Researcher: The target is a fungal CoA-binding domain-containing protein: MNPSLFFANKTCYGVVGASADRSKFGNKVLRWYLDRSLNAVPVNPKAPSIENIACVSSIADLKEPSKTAISIITPPSVTLQVLKQAHAMGIKDLWLQPGCESSEVNELVQQWTNAGAGMNVIFGGPCILVIGDAALMESSKL

The starting design is an 87-residue minibinder: SARRRALERRYLRLEREANELFQQGFREAAEKRKRGWREAGIREEDVSDEEHIEAWEATDDATDPEFDRAFQSLLRDMAAVAALLAQ

Modelled complex:
């Protein structure tokens, strides 16, 4: 996994599990991107907009999968479905916030690694609110 | 320099502490959800994705004032060290 690669050559960031409630991590992650002038799109099937940005209902509505990265702040069963969908559509840079993983998620990521699928999955502890600025700074050196 | 290396070590320690606090909070939140379902007689496998998202948001660590204060303090300390490293 490579946090600096997550930001390299990206035109869009999907925030899966985005929340309109500013006290929630799903909102804090969305605002993390917005405060840095990164093009973030909240992914939420129930809300029409979050932080004055129109929501898309699923990652299938995100444009240019090869230039899109996604942050995931969802329960593990939802995370697993998002990972499978991202792989199928060619989104290769995924940042799982802590608590979004399961044994099934970890098995899928291992299968991708063994198959050389080219997926960059950040998982197992790193939080974008904690290391994101360092990773973004490092990405400018690529 | 020795000063720059000391600042880098401090930054990495703060980063580790913030990540560990966040992980601990998520583990505690997960146990709180499981306990709530168990006390209500609800099997976890029978919880819909929508109900799971709702429970997730209700136990989101960002809304616990004690957790939020500790987490924000670590982030502020990291920003202060980063500013010194940028000089």
């Amino acid at each position: 996994m490579n946090p600096s690669l997550f930001f390299a050559n990206k035109t869009c960031y999907g925030v899966v599990g985005a929340s309109a409630d500013r006290s929630k991590f799903g909102n804090k992650v969305l605002r993390w991107y917005l405060d840095r002038s990164l093009n973030a799109v909240p992914v939420n099937p129930k809300a029409p907009s979050i932080e004055n940005i129109a929501c898309v209902s699923s990652i299938a509505d995100l444009k240019e999968p090869s230039k899109t990265a996604i942050s995931i702040i969802t329960p593990p069963s939802v995370t697993l479905q998002v990972l499978k969908q991202a792989h199928a559509m060619g989104i290769k840079d995924l940042w799982l916030q802590p608590g979004c993983e399961s044994s099934e998620v970890n098995e899928l990521v291992q299968q991708w690694t063994n198959a050389g699928a080219g997926m960059n999955v950040i998982f197992g502890g790193p939080c974008i609110l904690v290391i994101g600025d360092a990773a973004l700074m490092e990405s400018s050196k690529l | 320099s020795a000063r720059r290396r000391a600042l880098e070590r401090r930054y990495l320690r703060l980063e580790r502490e913030a990540n560990e606090l966040f992980q601990q909070g998520f583990r505690e939140a997960a146990e709180k959800r499981k306990r709530g379902w168990r006390e209500a007689g609800i099997r976890e496998e029978d919880v819909s994705d929508e109900e799971h998202i709702e429970a997730w948001e209700a136990t989101d660590d960002a809304t616990d004032p004690e957790f939020d204060r500790a987490f924000q303090s670590l982030l502020r300390d990291m920003a202060a060290v980063a500013a010194l490293l940028a000089q």

Where do they meet?

Modeller: Binder helix 1 lies against target Phe25, Pro98 and the stretch from Gly125 to Ile131. Helix 2 covers the area around target Pro75, the following loop meets target Lys24 and Phe25, and helix 3 reaches target Phe25, Leu129 and Val130. All structures and outcomes here are computed predictions, not measurements.

Researcher: The first trial is Q23R, in helix 1, where the glutamine touches target Gly125. What happens?

Modeller: Predicted affinity is about the same. Arginine also meets Gly125, so either long side chain seems to serve. The starting design remains the parent sequence, the best so far, on which each trial is built and judged.

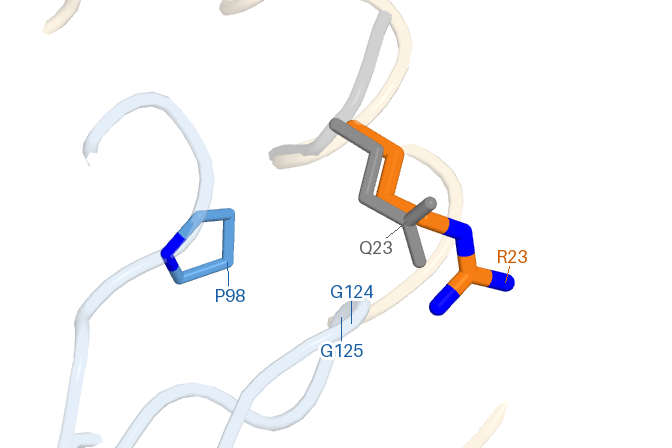
Q23R near target Pro98, Gly124 and Gly125, with the old side chain gray, the new one orange and target residues blue. These views use one predicted model apiece and draw its polar contacts as dashes; some don't hold up in repeat predictions, and the text doesn't count them.

Researcher: And T59D? This helix 2 threonine has no consistent target contact.

Modeller: Computed binding goes down. Aspartate finds no steady partner either, so the contacts do not explain the loss.

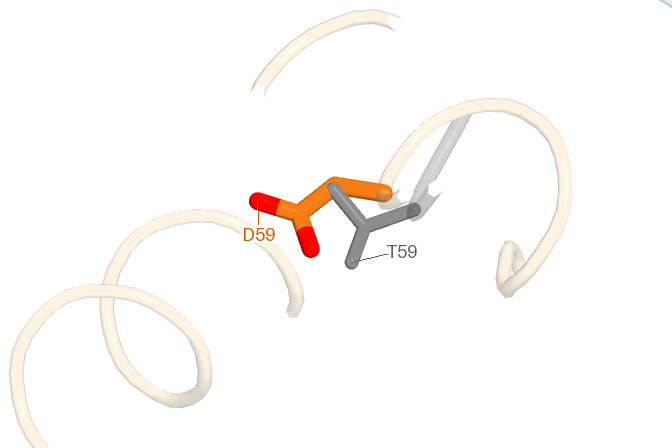
T59D, with no target residue near enough to show.

Researcher: In helix 1, Asn19 hydrogen-bonds to the backbone of target Cys127 and touches target Val130. What does N19W do?

Modeller: Predicted affinity falls. Tryptophan gives up both contacts and rests against target Gly125, which suggests that its large ring does not fit where asparagine sits.

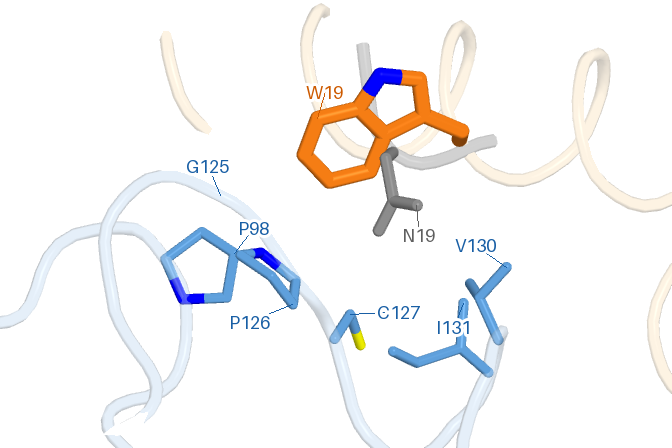
N19W with target Gly125, Cys127 and Val130.

Researcher: What about N19W/L75I, which also replaces a helix 3 leucine touching target Val130?

Modeller: Predicted affinity is lower than the parent sequence's. Isoleucine keeps the Val130 contact, while tryptophan meets target Gly125 and Pro126 without the hydrogen bond. Tryptophan probably contributes to the loss, given its result alone.

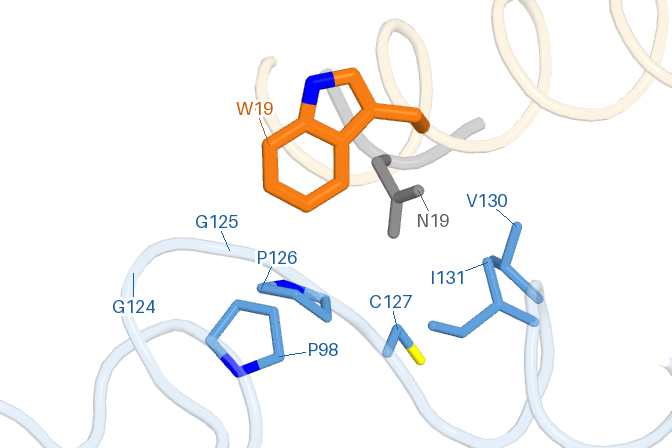
N19W from the paired replacement, with target Gly125, Pro126 and Cys127.

Researcher: Suppose that leucine beside target Val130 changes alone, as L75Y?

Modeller: Computed binding goes down. Tyrosine hydrogen-bonds to target Asp133 instead of touching Val130, and binder Glu15 and Thr63 lose contacts. The bulky ring may be awkward here despite its new bond.

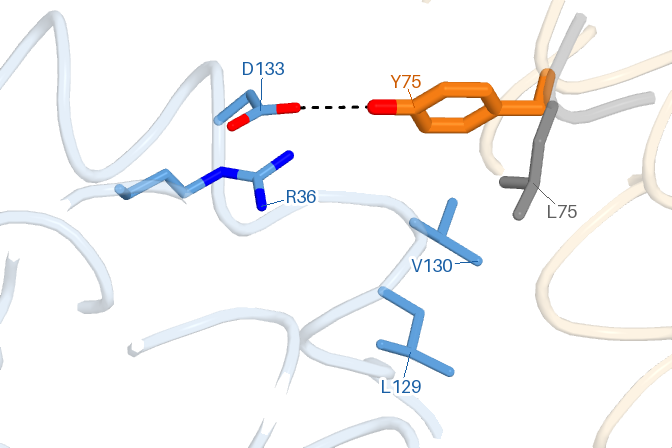
L75Y with target Leu129, Val130 and Asp133.

Researcher: Trp56 in helix 2 spans target Ile73, Thr74, Pro75, Gly99 and Cys100. How does W56M fare?

Modeller: Predicted affinity holds roughly level. Methionine keeps only Thr74 and Pro75, while binder Glu57 now leans on target Lys24. A smaller nonpolar side chain apparently covers enough of this patch.

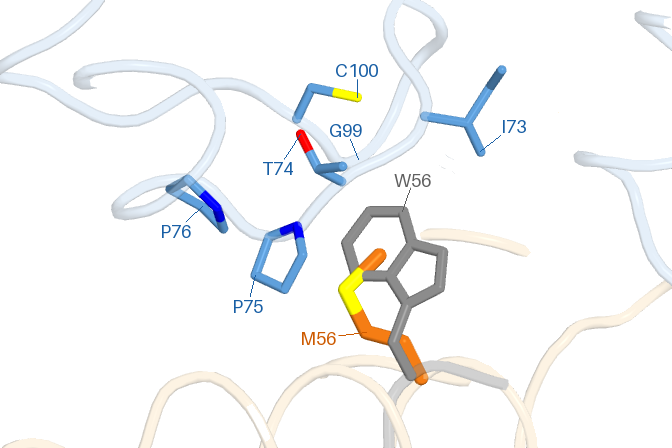
W56M with target Ile73, Thr74, Pro75, Gly99 and Cys100.

Researcher: And A58E, where a helix 2 alanine only grazes target Lys24?

Modeller: There is little change in computed binding. Glutamate just brushes the lysine too, forming no salt bridge despite the opposite charges.

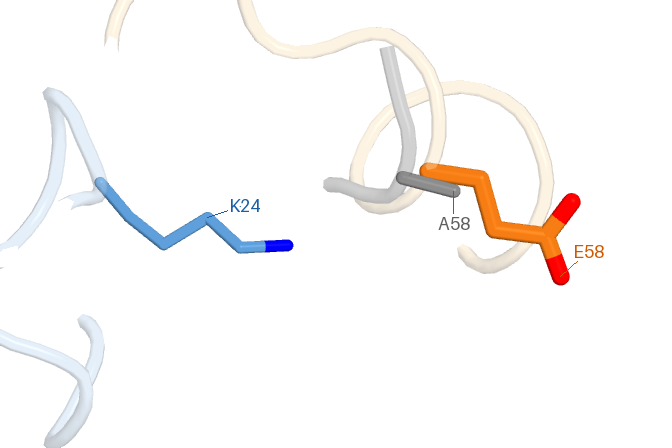
A58E with target Lys24.

Researcher: What does L75E do, at the helix 3 leucine that touches target Val130?

Modeller: Predicted affinity rises sharply, and this becomes the parent sequence. Glutamate has no lasting target contact. Binder Phe22 leaves target Pro98 and gains Leu129 and Val130, and binder Asp60 adds a backbone hydrogen bond to target Lys24. The benefit may come from the interface resettling, but some shifts also occur with tyrosine, so the cause is uncertain.

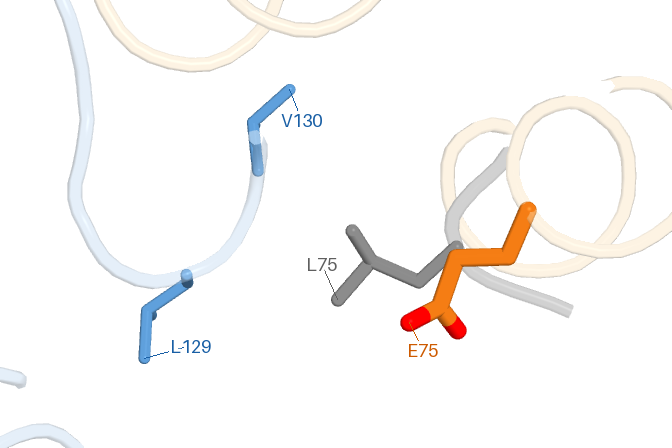
L75E with target Leu129 and Val130.

Researcher: Ala62, in the binder's loop, touches target Lys24 and Phe25 and shares a backbone hydrogen bond with target Ser23. What about A62G?

Modeller: Predicted affinity is far lower. Glycine keeps that bond and adds one to target Lys28, but the packing against Lys24 and Phe25 disappears. Removing the methyl group probably costs nonpolar contact and loosens the loop.

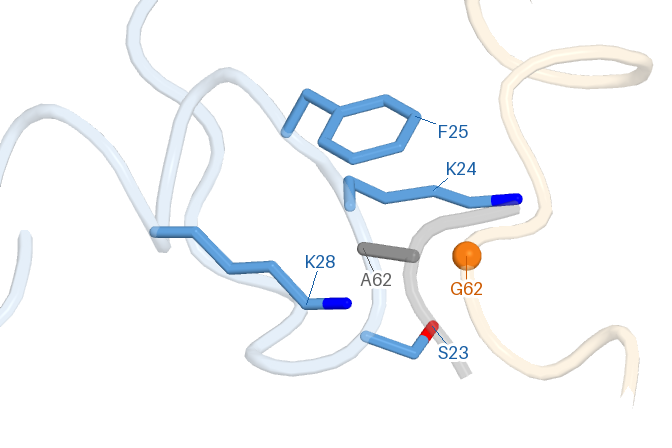
A62G with target Ser23, Lys24, Phe25 and Lys28.

Researcher: In the same loop, Asp60 touches and hydrogen-bonds to both target Lys24 and Phe25. What happens with D60E?

Modeller: Computed binding goes down. Glutamate keeps all those contacts, so they offer no explanation. Its extra methylene may strain the approach to the Phe25 backbone.

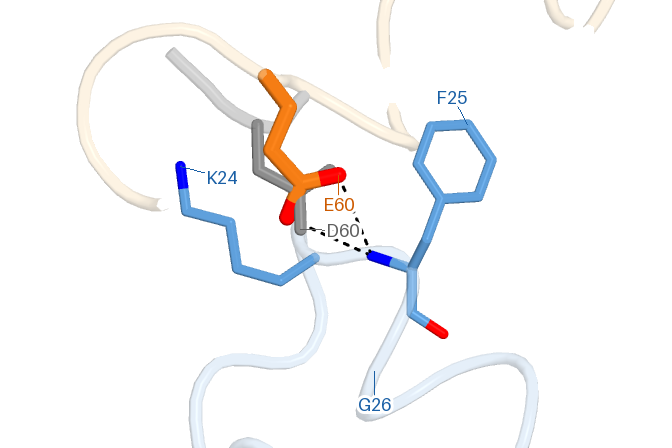
D60E with target Lys24, Phe25 and Gly26.

Researcher: F22V/F26S replaces two rings in helix 1. The first touches target Phe25, Cys127, Leu129 and Val130, the second target Phe25, Pro98 and Gly99. What is the result?

Modeller: Predicted affinity is higher, and both replacements join L75E in the parent sequence. Valine meets target Pro98 and Cys127, serine meets Pro98, and binder Gln23 gains a hydrogen bond to the backbone of target Gly125. Smaller side chains may let the helix seat better, though neither replacement can be credited alone.

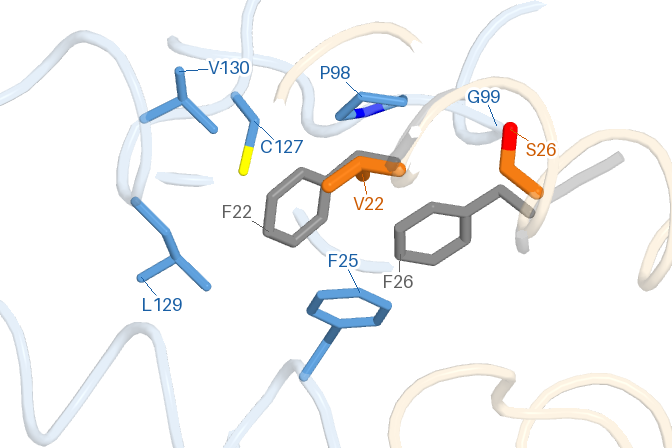
F22V/F26S with target Phe25, Pro98, Gly99, Cys127, Leu129 and Val130.

Researcher: Phe71 in helix 3 rests on target Leu129 and Val130. How does F71D fare?

Modeller: Predicted affinity is essentially unchanged. Aspartate only skims Leu129, but binder Val22 and Asp60 pick up contacts with target Phe25, which may compensate.

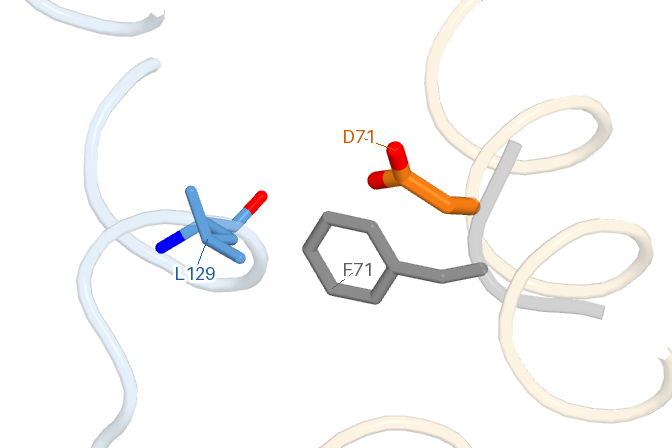
F71D near target Leu129, with the old binder overlaid on the new pose.

Researcher: And E57M/M78Q? Glu57 in helix 2 hydrogen-bonds through its backbone to target Lys24, and Met78 in helix 3 scarcely reaches target Val130.

Modeller: Predicted affinity falls steeply. Both new residues keep those contacts, yet binder Ala62 comes away from target Lys24 and Phe25, and binder Gln23 loses its hydrogen bond. Removing a negative charge near the lysine might matter, but the two effects cannot be separated.

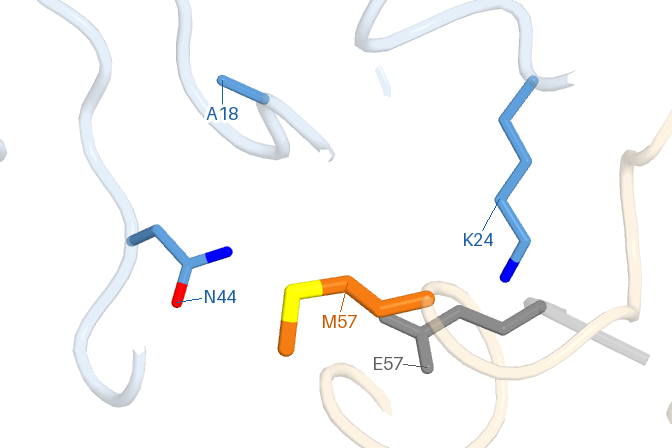
E57M with target Ala18, Lys24 and Asn44.

Researcher: His52 in helix 2 sits against target Pro75. What does H52F do?

Modeller: Computed binding goes down. Phenylalanine touches target Val78 as well as Pro75, but the binder shifts, and its Asn19, Val22 and Gln23 each lose a contact. The local gain seems to come at the expense of helix 1.

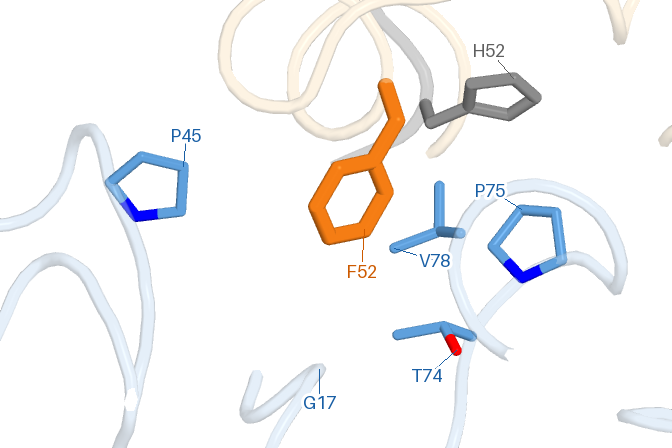
H52F with target Thr74, Pro75 and Val78, the old binder overlaid on the new pose.

Researcher: What about A62M? That loop alanine now touches target Lys24, Phe25 and Lys28.

Modeller: Predicted affinity stays about where it is. Methionine meets the same three residues. Taken with the glycine result, this suggests that the position needs a side chain, but a methyl group is enough.

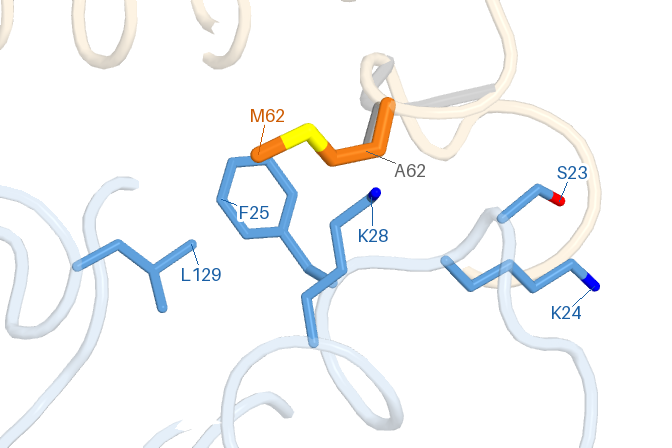
A62M with target Lys24, Phe25 and Lys28.

Researcher: Binder Asn19 still bonds to the backbone of target Cys127 and touches Val130. What happens with N19L?

Modeller: Computed binding goes up, so leucine enters the parent sequence. The hydrogen bond is gone, but leucine nestles against target Pro126, Cys127, Val130 and Ile131. Its branched hydrocarbon side chain probably suits this nonpolar patch well enough to outweigh the lost bond.

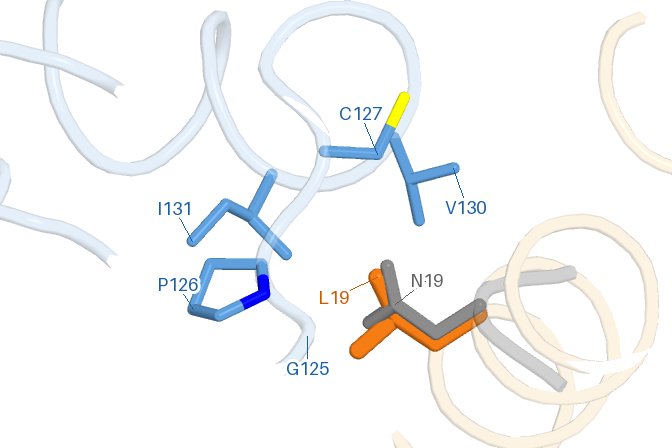
N19L with target Pro126, Cys127, Val130 and Ile131.

Researcher: And E15I/D60P? Glu15 in helix 1 touches target Ile131, while binder Asp60 touches target Lys24 and bonds to the backbone of target Phe25.

Modeller: Predicted affinity is lower. Isoleucine meets target Val130 instead, and proline only grazes target Ser23 and Lys24. Proline lacks aspartate's hydrogen-bonding side chain and may reshape the loop, but either replacement could be responsible.

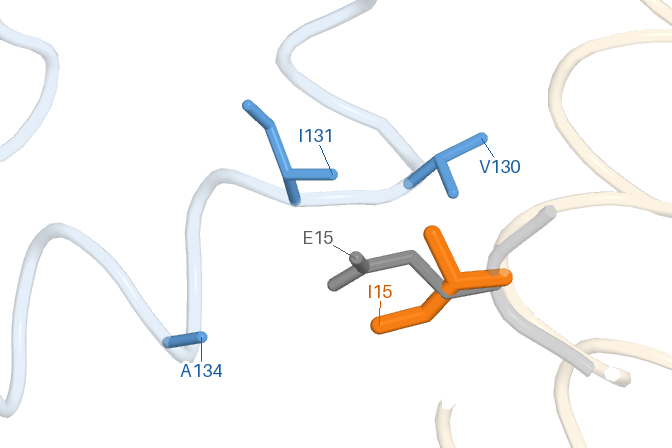
E15I with target Val130, Ile131 and Ala134.

Researcher: How does W56F fare, at the tryptophan covering target Ile73 to Pro75, Gly99 and Cys100?

Modeller: Computed binding hardly moves. Phenylalanine keeps Ile73, Thr74 and Pro75. As with methionine, reaching Gly99 and Cys100 appears optional.

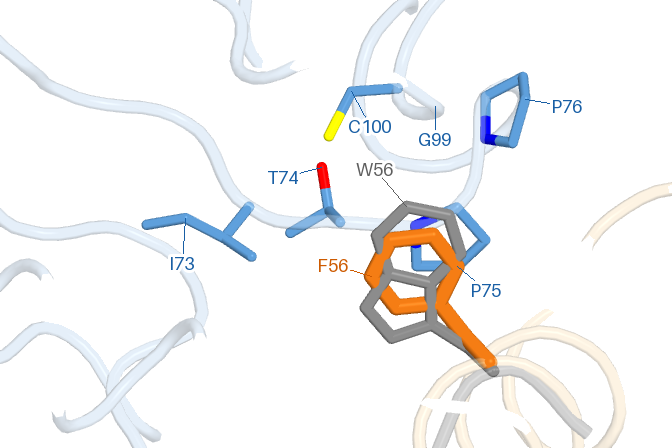
W56F with target Ile73, Thr74, Pro75, Gly99 and Cys100.

Researcher: What does L19F do, replacing the leucine against target Pro126, Cys127, Val130 and Ile131?

Modeller: Predicted affinity falls a long way. Phenylalanine touches only target Gly125, and binder Val22 and Gln23 lose contacts. Like tryptophan, it seems too bulky and rigid for this spot.

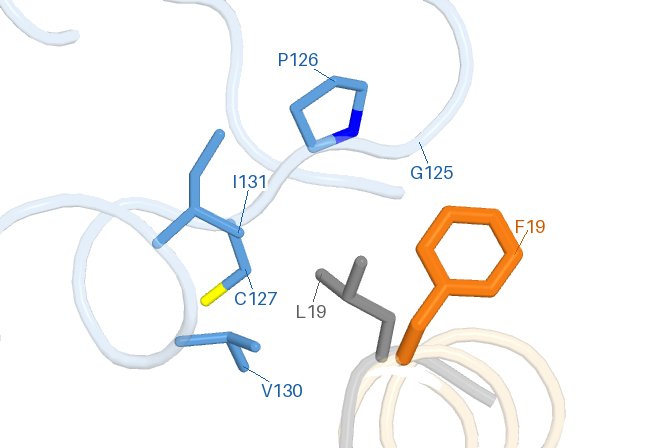
L19F with target Gly125, Pro126, Cys127, Val130 and Ile131.

Researcher: Which design is best overall?

Modeller: The one carrying N19L/F22V/F26S/L75E. Its interface is confidently modelled, and its predicted affinity is far higher than the starting design's.

Its sequence is: SARRRALERRYLRLEREALELVQQGSREAAEKRKRGWREAGIREEDVSDEEHIEAWEATDDATDPEFDRAFQSLERDMAAVAALLAQ

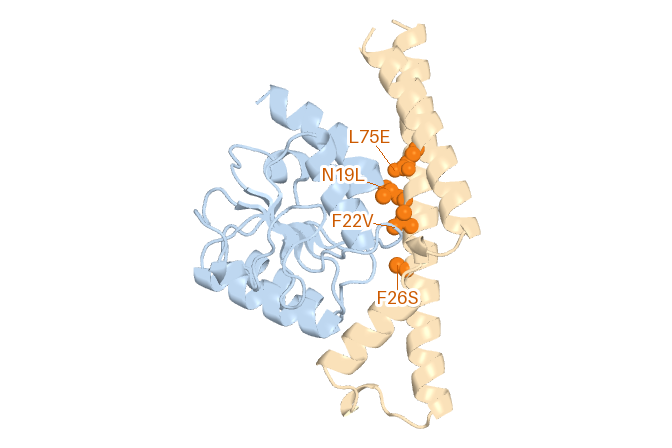
The final complex, with the target pale blue, the binder pale orange and side chains that differ from the start as orange spheres.

Researcher: What does this target want from a binder?

Modeller: On binder helix 1, the predictions favor a medium-sized aliphatic side chain at 19, against target Pro126, Cys127, Val130 and Ile131. They also favor the small pair Val22 and Ser26 beside target Pro98. In helix 2, position 56 covers target Thr74 and Pro75 about equally well as tryptophan, phenylalanine or methionine.

In the binder's loop, they favor aspartate at 60, bonded to the backbone of target Phe25, and at least a methyl group at 62. In helix 3, glutamate is preferred at 75 although it has no stable partner, while the ring at 71 appears dispensable.

They argue against aromatic rings at binder positions 19 and 75, phenylalanine at 52, aspartate at 59, glutamate at 60 and glycine at 62, as well as the pairs E57M/M78Q and E15I/D60P. Extra contacts at one position do not reliably raise predicted affinity, so each replacement is best judged across the whole interface.